# Swapping interface residues in a nanobody against a phage helix-turn-helix protein

The target is a helix-turn-helix domain containing protein from an uncultured Caudovirales phage.

Target sequence: MSSRTIRTSGFCPSDMKSNDILKQLWAIKSRAAEPVPKGYKSREDWAKEWGIHLSTARMWLMEMERAGKMKSVRLRFFDGRRIQMKYFYG

Starting nanobody, the first template, numbered sequentially along its chain: QVQLQESGGGLVQAGGSLRLSCAVSGITFSDSNMYWYRQAPGKQRELVAIIFSGGFAFYADSAKGRFTISRDNTKNTVYLQMDNLKPEDTAVYYCNASWGGTRYWGQGTQVTVSS

Here is the predicted structure of the unmutated complex.
Amino acid sequence: MSSRTIRTSGFCPSDMKSNDILKQLWAIKSRAAEPVPKGYKSREDWAKEWGIHLSTARMWLMEMERAGKMKSVRLRFFDGRRIQMKYFYG
Amino acid sequence: QVQLQESGGGLVQAGGSLRLSCAVSGITFSDSNMYWYRQAPGKQRELVAIIFSGGFAFYADSAKGRFTISRDNTKNTVYLQMDNLKPEDTAVYYCNASWGGTRYWGQGTQVTVSS
Repeated sequence: MSSRTIRTSGFCPSDMKSNDILKQLWAIKSRAAEPVPKGYKSREDWAKEWGIHLSTARMWLMEMERAGKMKSVRLRFFDGRRIQMKYFYG
Repeated sequence: QVQLQESGGGLVQAGGSLRLSCAVSGITFSDSNMYWYRQAPGKQRELVAIIFSGGFAFYADSAKGRFTISRDNTKNTVYLQMDNLKPEDTAVYYCNASWGGTRYWGQGTQVTVSS
């Protein structure tokens, strides 16, 4: 039992387990996210590329998708904090 | 070294036509998305037309029905055919390439439409 080792200075089994848990949680979050297909970008990224307001980019992407010239996918995306569902267009 | 060089601008009467060209070097042109922008005096630069690497064209509302963007991948050149020109089309027209995650700009060509 780790209680038998309470006298070991500077070493704590819970510290090792905490590190392992953090590593496992990070790996789970990273594996849950889906890769963005080649050539696909978010509405925000298309707006930046086109140099237009986000609302205009959204309208253009919808028009292109309706015309069959652009496709969208909804993916599990890791934004640096959490996994969220997000649309990408390509 | 990447170069975009616009040509074909000038002075034209309202109702007239101009064809702009942009010759591109230093990138894999067939993989690029090509853009025409314009900037009128005292106004922000605005997108006019897009032609994607696959040849699909898309137009801002101000250009629909009057302007045609096209590309020739054998000449590494993008074109903007401008018909039924109006005084409000007066601007400096800029070519832009999106390739390899970077955007490249030409120096612009002046289009002036007189009434």

Every structure and outcome here is a computed prediction, and none is a measurement.

## Trial 1: F58G+R103M

F58G+R103M is predicted to impair binding. In the template, the nanobody's Phe58 (CDR2) rests against the target's Trp60, Glu63 and Met64, while Arg103 (CDR3) lies along target Glu49 and hydrogen-bonds to its backbone. Glycine has no side chain to pack, and methionine cannot replace arginine as a hydrogen-bond donor. Either loss could matter, but the variant's placement is too uncertain to read new contacts. The template stays.

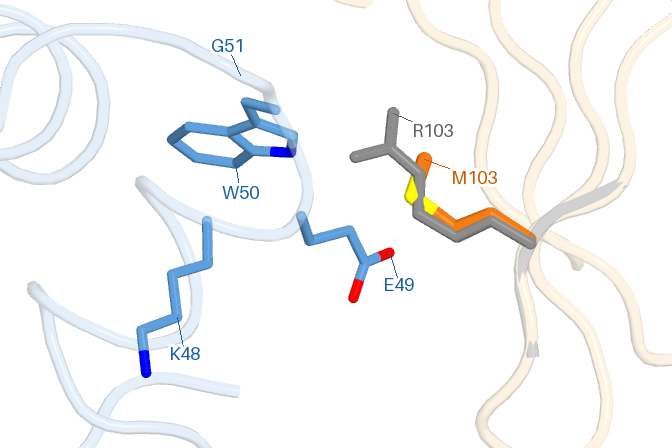
R103M laid onto the template's pose, with the old side chain in gray, the new one in orange, and target Lys48, Glu49, Trp50 and Gly51 in blue. In every panel, a dashed line is a polar contact in that particular model; the text goes by what most predictions agree on, which may be fewer bonds.

## Trial 2: F56N

F56N is predicted to improve binding. Phe56, in CDR2, lies against the target's Met64 and Lys69. Asn56 gives up Met64 but keeps Lys69, and the backbone of the neighboring nanobody residue, Ala57, gains a hydrogen bond to that lysine. A smaller, polar side chain may suit this charged loop residue and let the CDR2 backbone settle beside it. This variant becomes the template.

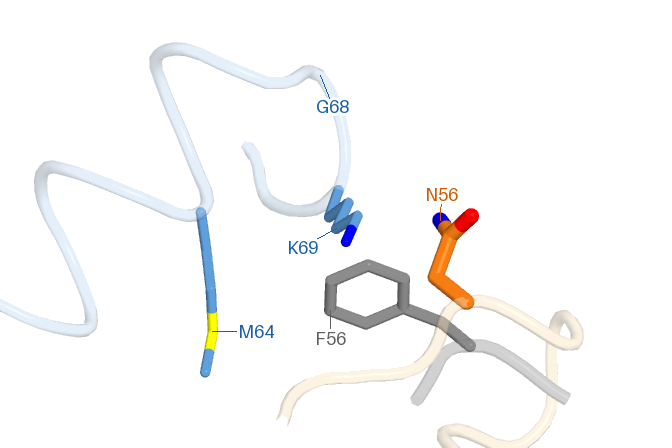
F56N beside target Met64, Gly68 and Lys69.

## Trial 3: Y35K+R103V

With Y35K+R103V, predicted binding is much weaker. The template's Tyr35, in CDR1, hydrogen-bonds to target Glu49 and packs against both it and Trp50. Lysine offers a charge complementary to the glutamate but no ring to lay against the tryptophan, and valine cannot reproduce Arg103's bond to the target backbone. No reliable pose emerges to separate these possibilities, and neither swap is kept.

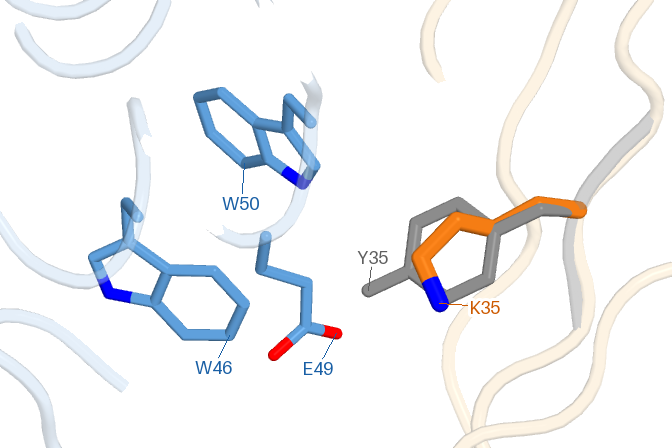
Y35K laid onto the template's pose near target Trp46, Glu49 and Trp50.

## Trial 4: Y35W+N56W

Y35W+N56W is predicted to destabilize the complex greatly. Both swaps add bulk, one where Tyr35 meets the target's Glu49 and Trp50, the other where Asn56 meets its Lys69. Crowding at either site is plausible, although the model cannot place this variant well enough to show it. The template is unchanged.

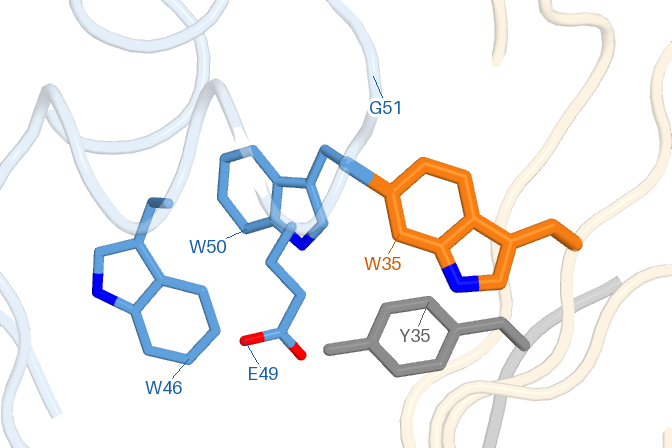
Y35W with target Trp46, Glu49, Trp50 and Gly51.

## Trial 5: F58Y+S98L

Predicted binding is far weaker for F58Y+S98L. Tyrosine adds a hydroxyl to the ring that covers target Trp60, Glu63 and Met64. In CDR3, leucine removes the hydroxyl through which Ser98 bonds to target Glu49, and a hydrocarbon is a poor partner for a carboxylate. The new contacts are uncertain, so neither swap can be singled out, and both are dropped.

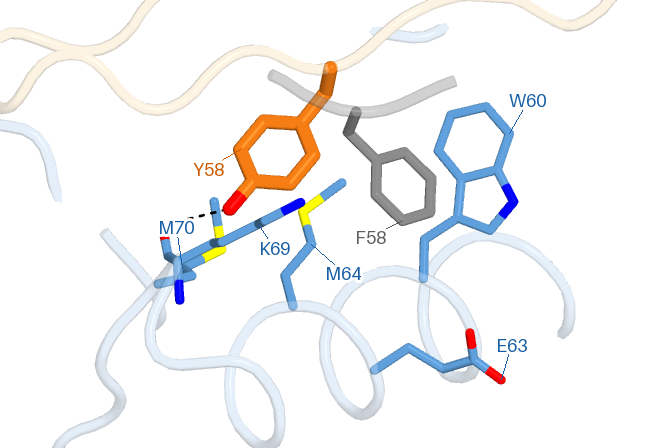
F58Y laid out among target Trp60, Glu63, Met64, Lys69 and Met70.

## Trial 6: N33K

N33K is predicted to impair binding severely. Asn33, in CDR1, hydrogen-bonds to target Glu49 in the starting design, but in the current template it only grazes target Trp46. So faint a contact does not explain so large an effect, and the variant has no dependable pose. Lysine may simply be too long, or its charge unwelcome here. Asn33 stays.

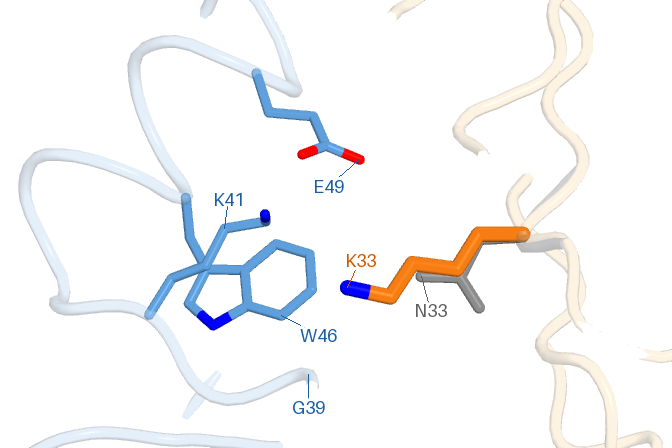
N33K laid onto the template's pose near target Gly39, Lys41, Trp46 and Glu49.

## Trial 7: F58M

F58M is predicted to destabilize the complex. This time position 58 changes alone, so the cost belongs to it. Methionine is still hydrophobic, but its flexible chain may fit the target's Trp60, Glu63 and Met64 less well than the flat ring does. That remains an inference, since the binding geometry is unresolved. The template keeps Phe58.

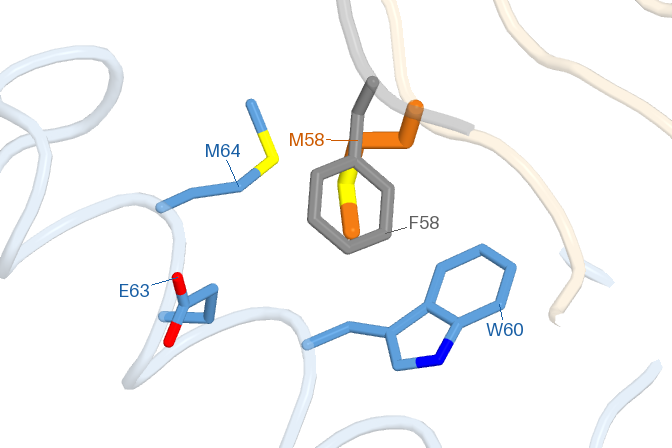
F58M next to target Trp60, Glu63 and Met64.

## Trial 8: N33Q

N33Q makes predicted binding much weaker. Glutamine keeps the amide of Asn33, which brushes target Trp46, and adds just one methylene. Again the model finds no convincing arrangement. Because a neutral extension fares badly just as lysine does, length looks a likelier common cause than charge. The swap is discarded.

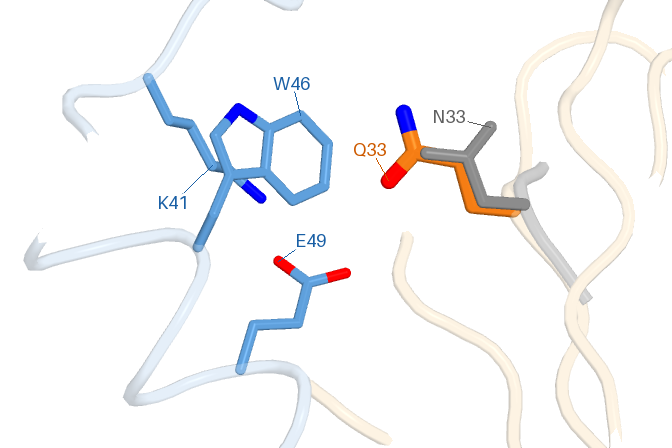
N33Q with target Lys41, Trp46 and Glu49.

## Trial 9: F58L+R103H

F58L+R103H is predicted to impair binding. Leucine replaces the ring on target Trp60, Glu63 and Met64 with a smaller, branched group. Histidine is shorter than arginine and usually neutral, so it may not reproduce the bond to the backbone of target Glu49. With the pose in doubt, the cost cannot be divided between them, and the template stands.

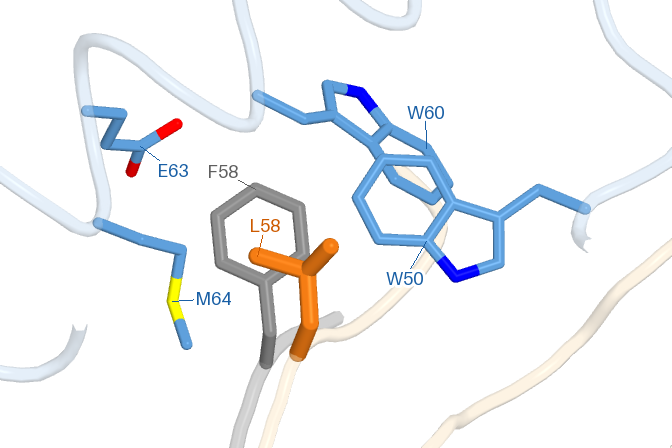
F58L near target Trp50, Trp60, Glu63 and Met64.

## Trial 10: F52V

Predicted binding is weaker with F52V. The nanobody's Phe52, in CDR2, sits against a hydrophobic cluster formed by the target's Trp46, Met64 and Met70. Valine has suitable chemistry but is short, and may fail to reach across all three. Its actual contacts cannot be established, and the swap is not carried forward.

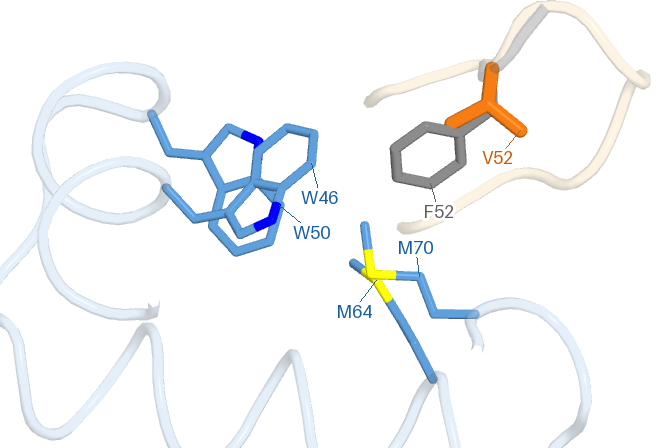
F52V laid onto the template's pose among target Trp46, Trp50, Met64 and Met70.

## Trial 11: Y35R

Y35R is predicted to destabilize the complex severely. Arginine could in principle form a salt bridge with target Glu49, yet no trustworthy pose results. Tyr35 also packs against target Trp50, and a long, charged chain may be hard to accommodate there. A nearby acid is evidently not reason enough to add a base. The template is retained.

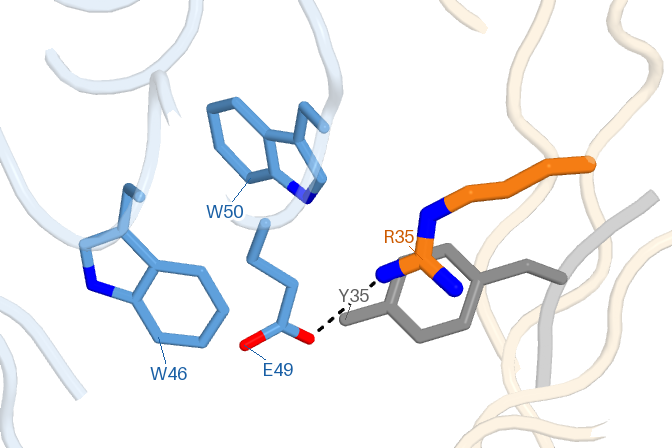
Y35R beside target Trp46, Glu49 and Trp50.

## Trial 12: F58Y+S98N

For F58Y+S98N, predicted binding is far weaker. Tyrosine again replaces the ring facing target Trp60, Glu63 and Met64. Asparagine, unlike leucine, could still donate a hydrogen bond to target Glu49, though with a different reach from Ser98. The variant cannot be positioned reliably, so all that emerges is that keeping position 98 polar does not rescue the pair. Both swaps are set aside.

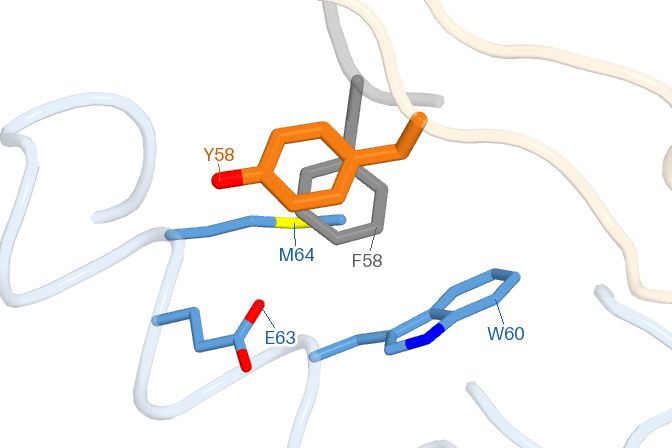
F58Y with target Trp60, Glu63 and Met64.

## Trial 13: Y35K+R103N

Y35K+R103N is predicted to impair binding greatly. It replaces two side chains that hydrogen-bond to target Glu49, and removes a ring from target Trp50. Asparagine is polar but may be too short to stand in for Arg103. Although the new contacts are unknown, every variant with a long, basic residue at position 35 has now fared very poorly. The template remains.

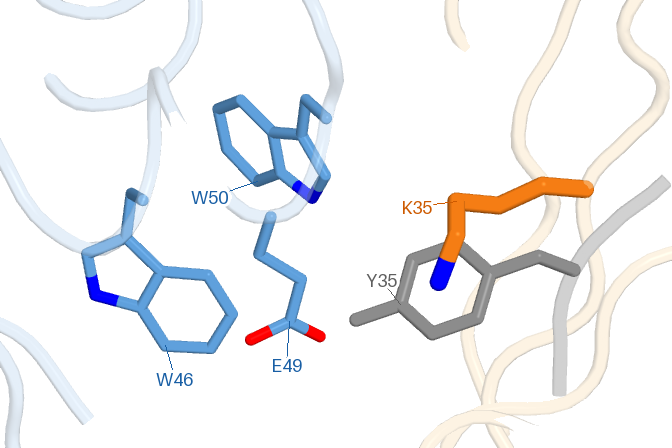
Y35K near target Trp46, Glu49 and Trp50.

## Trial 14: F58L

F58L alone is predicted to destabilize the complex greatly. Leucine apparently cannot take over the ring's packing on target Trp60, Glu63 and Met64. The drop is larger than with F58L+R103H in trial 9, but neither variant has a credible pose, so contacts cannot explain the difference. Phe58 stays in the template.

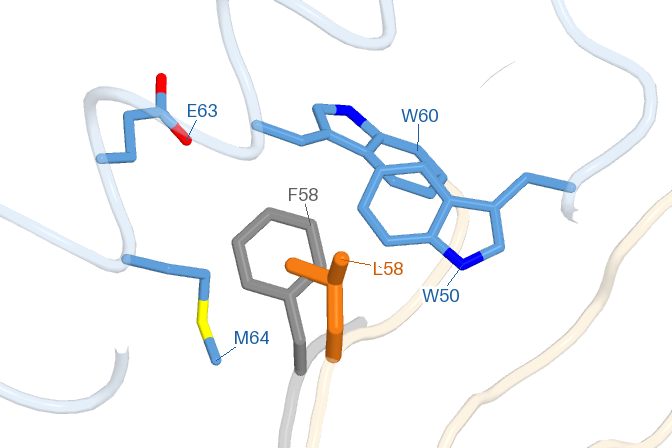
F58L with target Trp50, Trp60, Glu63 and Met64.

## Trial 15: F58Y+S98K

F58Y+S98K gives much weaker predicted binding. Lysine puts a long, charged chain where the small Ser98 bonds to target Glu49, and the resulting geometry is uncertain. All three pairings of F58Y with a swap at position 98 fare very badly, but neither position is varied alone in them. The extra hydroxyl, the loss of serine or both could be responsible. Nothing is carried forward.

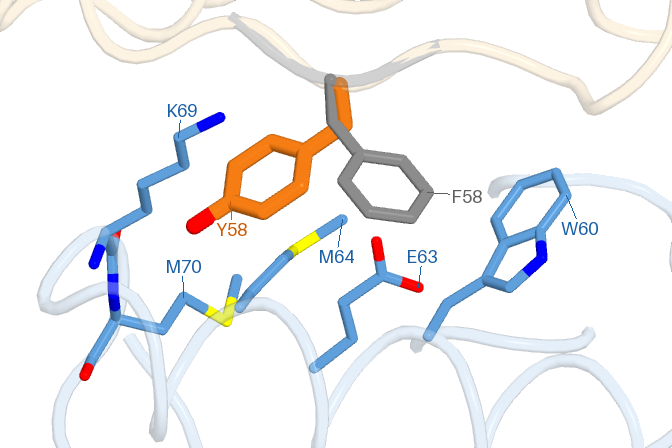
F58Y laid onto the template's pose beside target Trp60, Glu63, Met64, Lys69 and Met70.

## Trial 16: Y35H+F58N

Y35H+F58N is predicted to stabilize the complex. His35 loses tyrosine's hydrogen bond and only skims target Glu49 and Trp50, while Asn58 still packs against target Trp60 and Met64 but no longer against Glu63. The gains lie elsewhere: the nanobody's framework residue Leu47 now meets target Ile52, and its CDR2 residue Ile50 reaches target Trp60 and Met64.

Two smaller side chains may let these hydrophobic neighbors move closer. Shrinking position 58 is not sufficient by itself, as F58L shows, and neither of the present swaps is tested alone. The pair enters the template together.

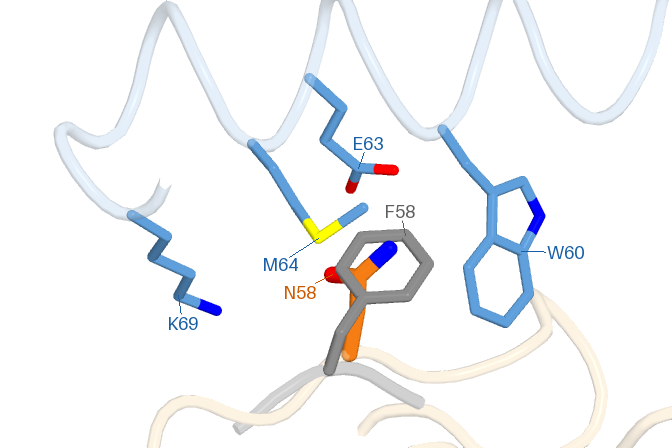
F58N near target Trp60, Glu63, Met64 and Lys69.

## Trial 17: F52L+R103K

F52L+R103K is predicted to improve binding greatly. In this template Phe52 touches target Trp46, Trp50, Met64 and Met70, and Leu52 keeps all but Trp50. Lys103 preserves arginine's packing and backbone hydrogen bond at target Glu49 and adds a bond to the backbone of target Lys48. The nanobody's His35 also now packs properly against Glu49 and Trp50.

Leucine may offer the reach that valine lacks with less bulk than a ring, while lysine's amino group suits the backbone carbonyls near the end of a helix. The credit cannot be divided, and both swaps join the template.

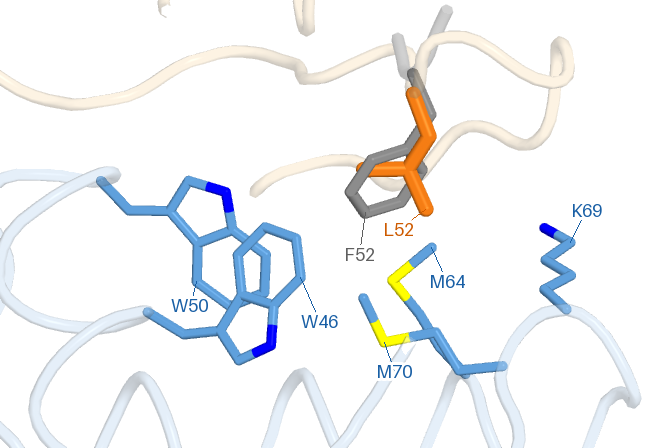
F52L among target Trp46, Trp50, Met64, Lys69 and Met70.

## Trial 18: N33S+L52Y

With N33S+L52Y, predicted binding is far weaker. The template's Asn33 now hydrogen-bonds to target Glu49, and serine may be too short to do so. Tyrosine brings bulk and a hydroxyl to the hydrophobic cluster of target Trp46, Met64 and Met70, where Leu52 sits. No well-defined pose shows which matters more, and neither swap is kept.

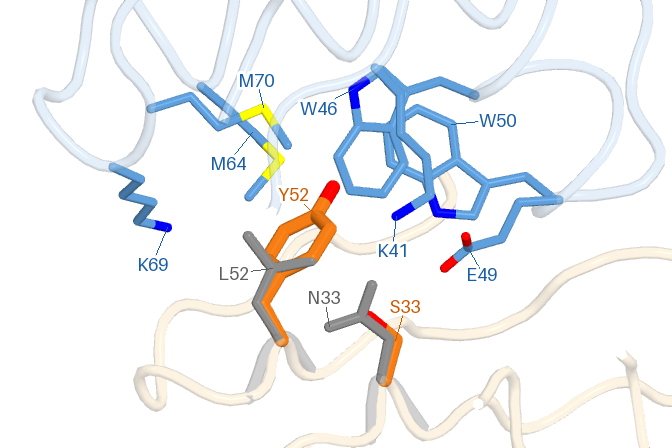
L52Y and N33S laid onto the template's pose near target Lys41, Trp46, Glu49, Trp50, Met64 and Met70.

## Trial 19: H35Y+K103R

H35Y+K103R, which restores two starting residues, is predicted to impair binding severely. Tyr35 packs against target Glu49 and Trp50 as histidine does, and even adds hydrogen bonds to both. However, Arg103 keeps only the Glu49 backbone bond, losing the one to target Lys48, and the nanobody's Leu52 loses touch with target Met64. The larger side chains may hold the surfaces in a poorer fit, at a cost that the added hydrogen bonds do not repay. The template stays.

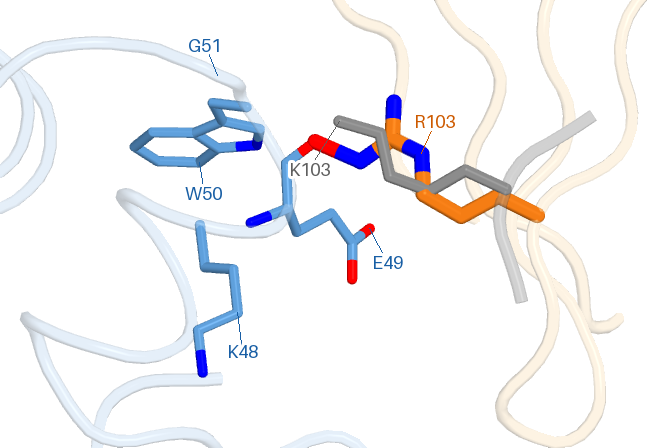
K103R beside target Lys48, Glu49, Trp50 and Gly51.

## The best design and what the target favors

The best design is the template from trial 17. It carries Y35H+F52L+F56N+F58N+R103K, its interface is modelled with confidence, and its predicted binding is much stronger than that of the starting nanobody.

Final sequence: QVQLQESGGGLVQAGGSLRLSCAVSGITFSDSNMHWYRQAPGKQRELVAIILSGGNANYADSAKGRFTISRDNTKNTVYLQMDNLKPEDTAVYYCNASWGGTKYWGQGTQVTVSS

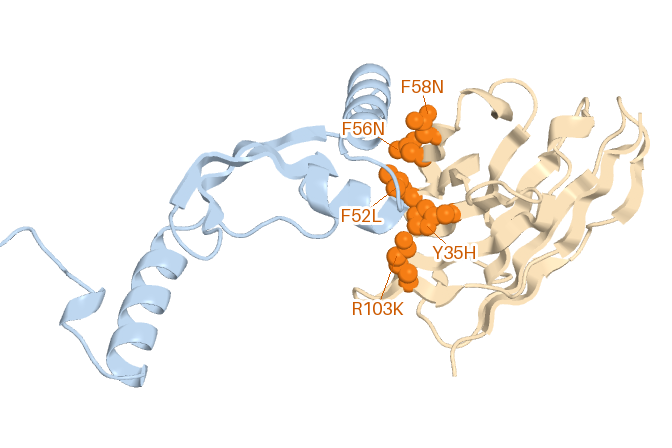
The whole final complex, with the target in pale blue, the nanobody in pale orange and the side chains that differ from the start as orange spheres.

The predictions favor compact polar partners around the target's Glu49. The nanobody's Asn33 and Ser98 hydrogen-bond to it, His35 packs against it and target Trp50, and Lys103 bonds to the backbone of target Lys48 and Glu49. The framework's Tyr37 adds packing and a backbone hydrogen bond at target Trp50.

On the target's hydrophobic surface, formed by Trp46, Trp50, Ile52, Trp60, Met64 and Met70, they favor medium-sized aliphatic side chains, supplied by the nanobody's Leu47, Ile50 and Leu52. Beside that surface they favor small amides. Asn56 and the Ala57 backbone hydrogen-bond to target Lys69. In the final model, Asn58 packs against target Trp60 and Met64 and hydrogen-bonds to Glu63, which also forms a salt bridge with the nanobody's Lys64.

The predictions argue against longer side chains at nanobody position 33, long basic ones at 35, valine at 52, and leucine or methionine at 58. Tryptophan at 35 or 56, tyrosine at 52 or 58, and replacements for Ser98 also look unfavorable, though they appear only in paired swaps. Overall, the models favor a close fit among modestly sized side chains over added bulk or charge.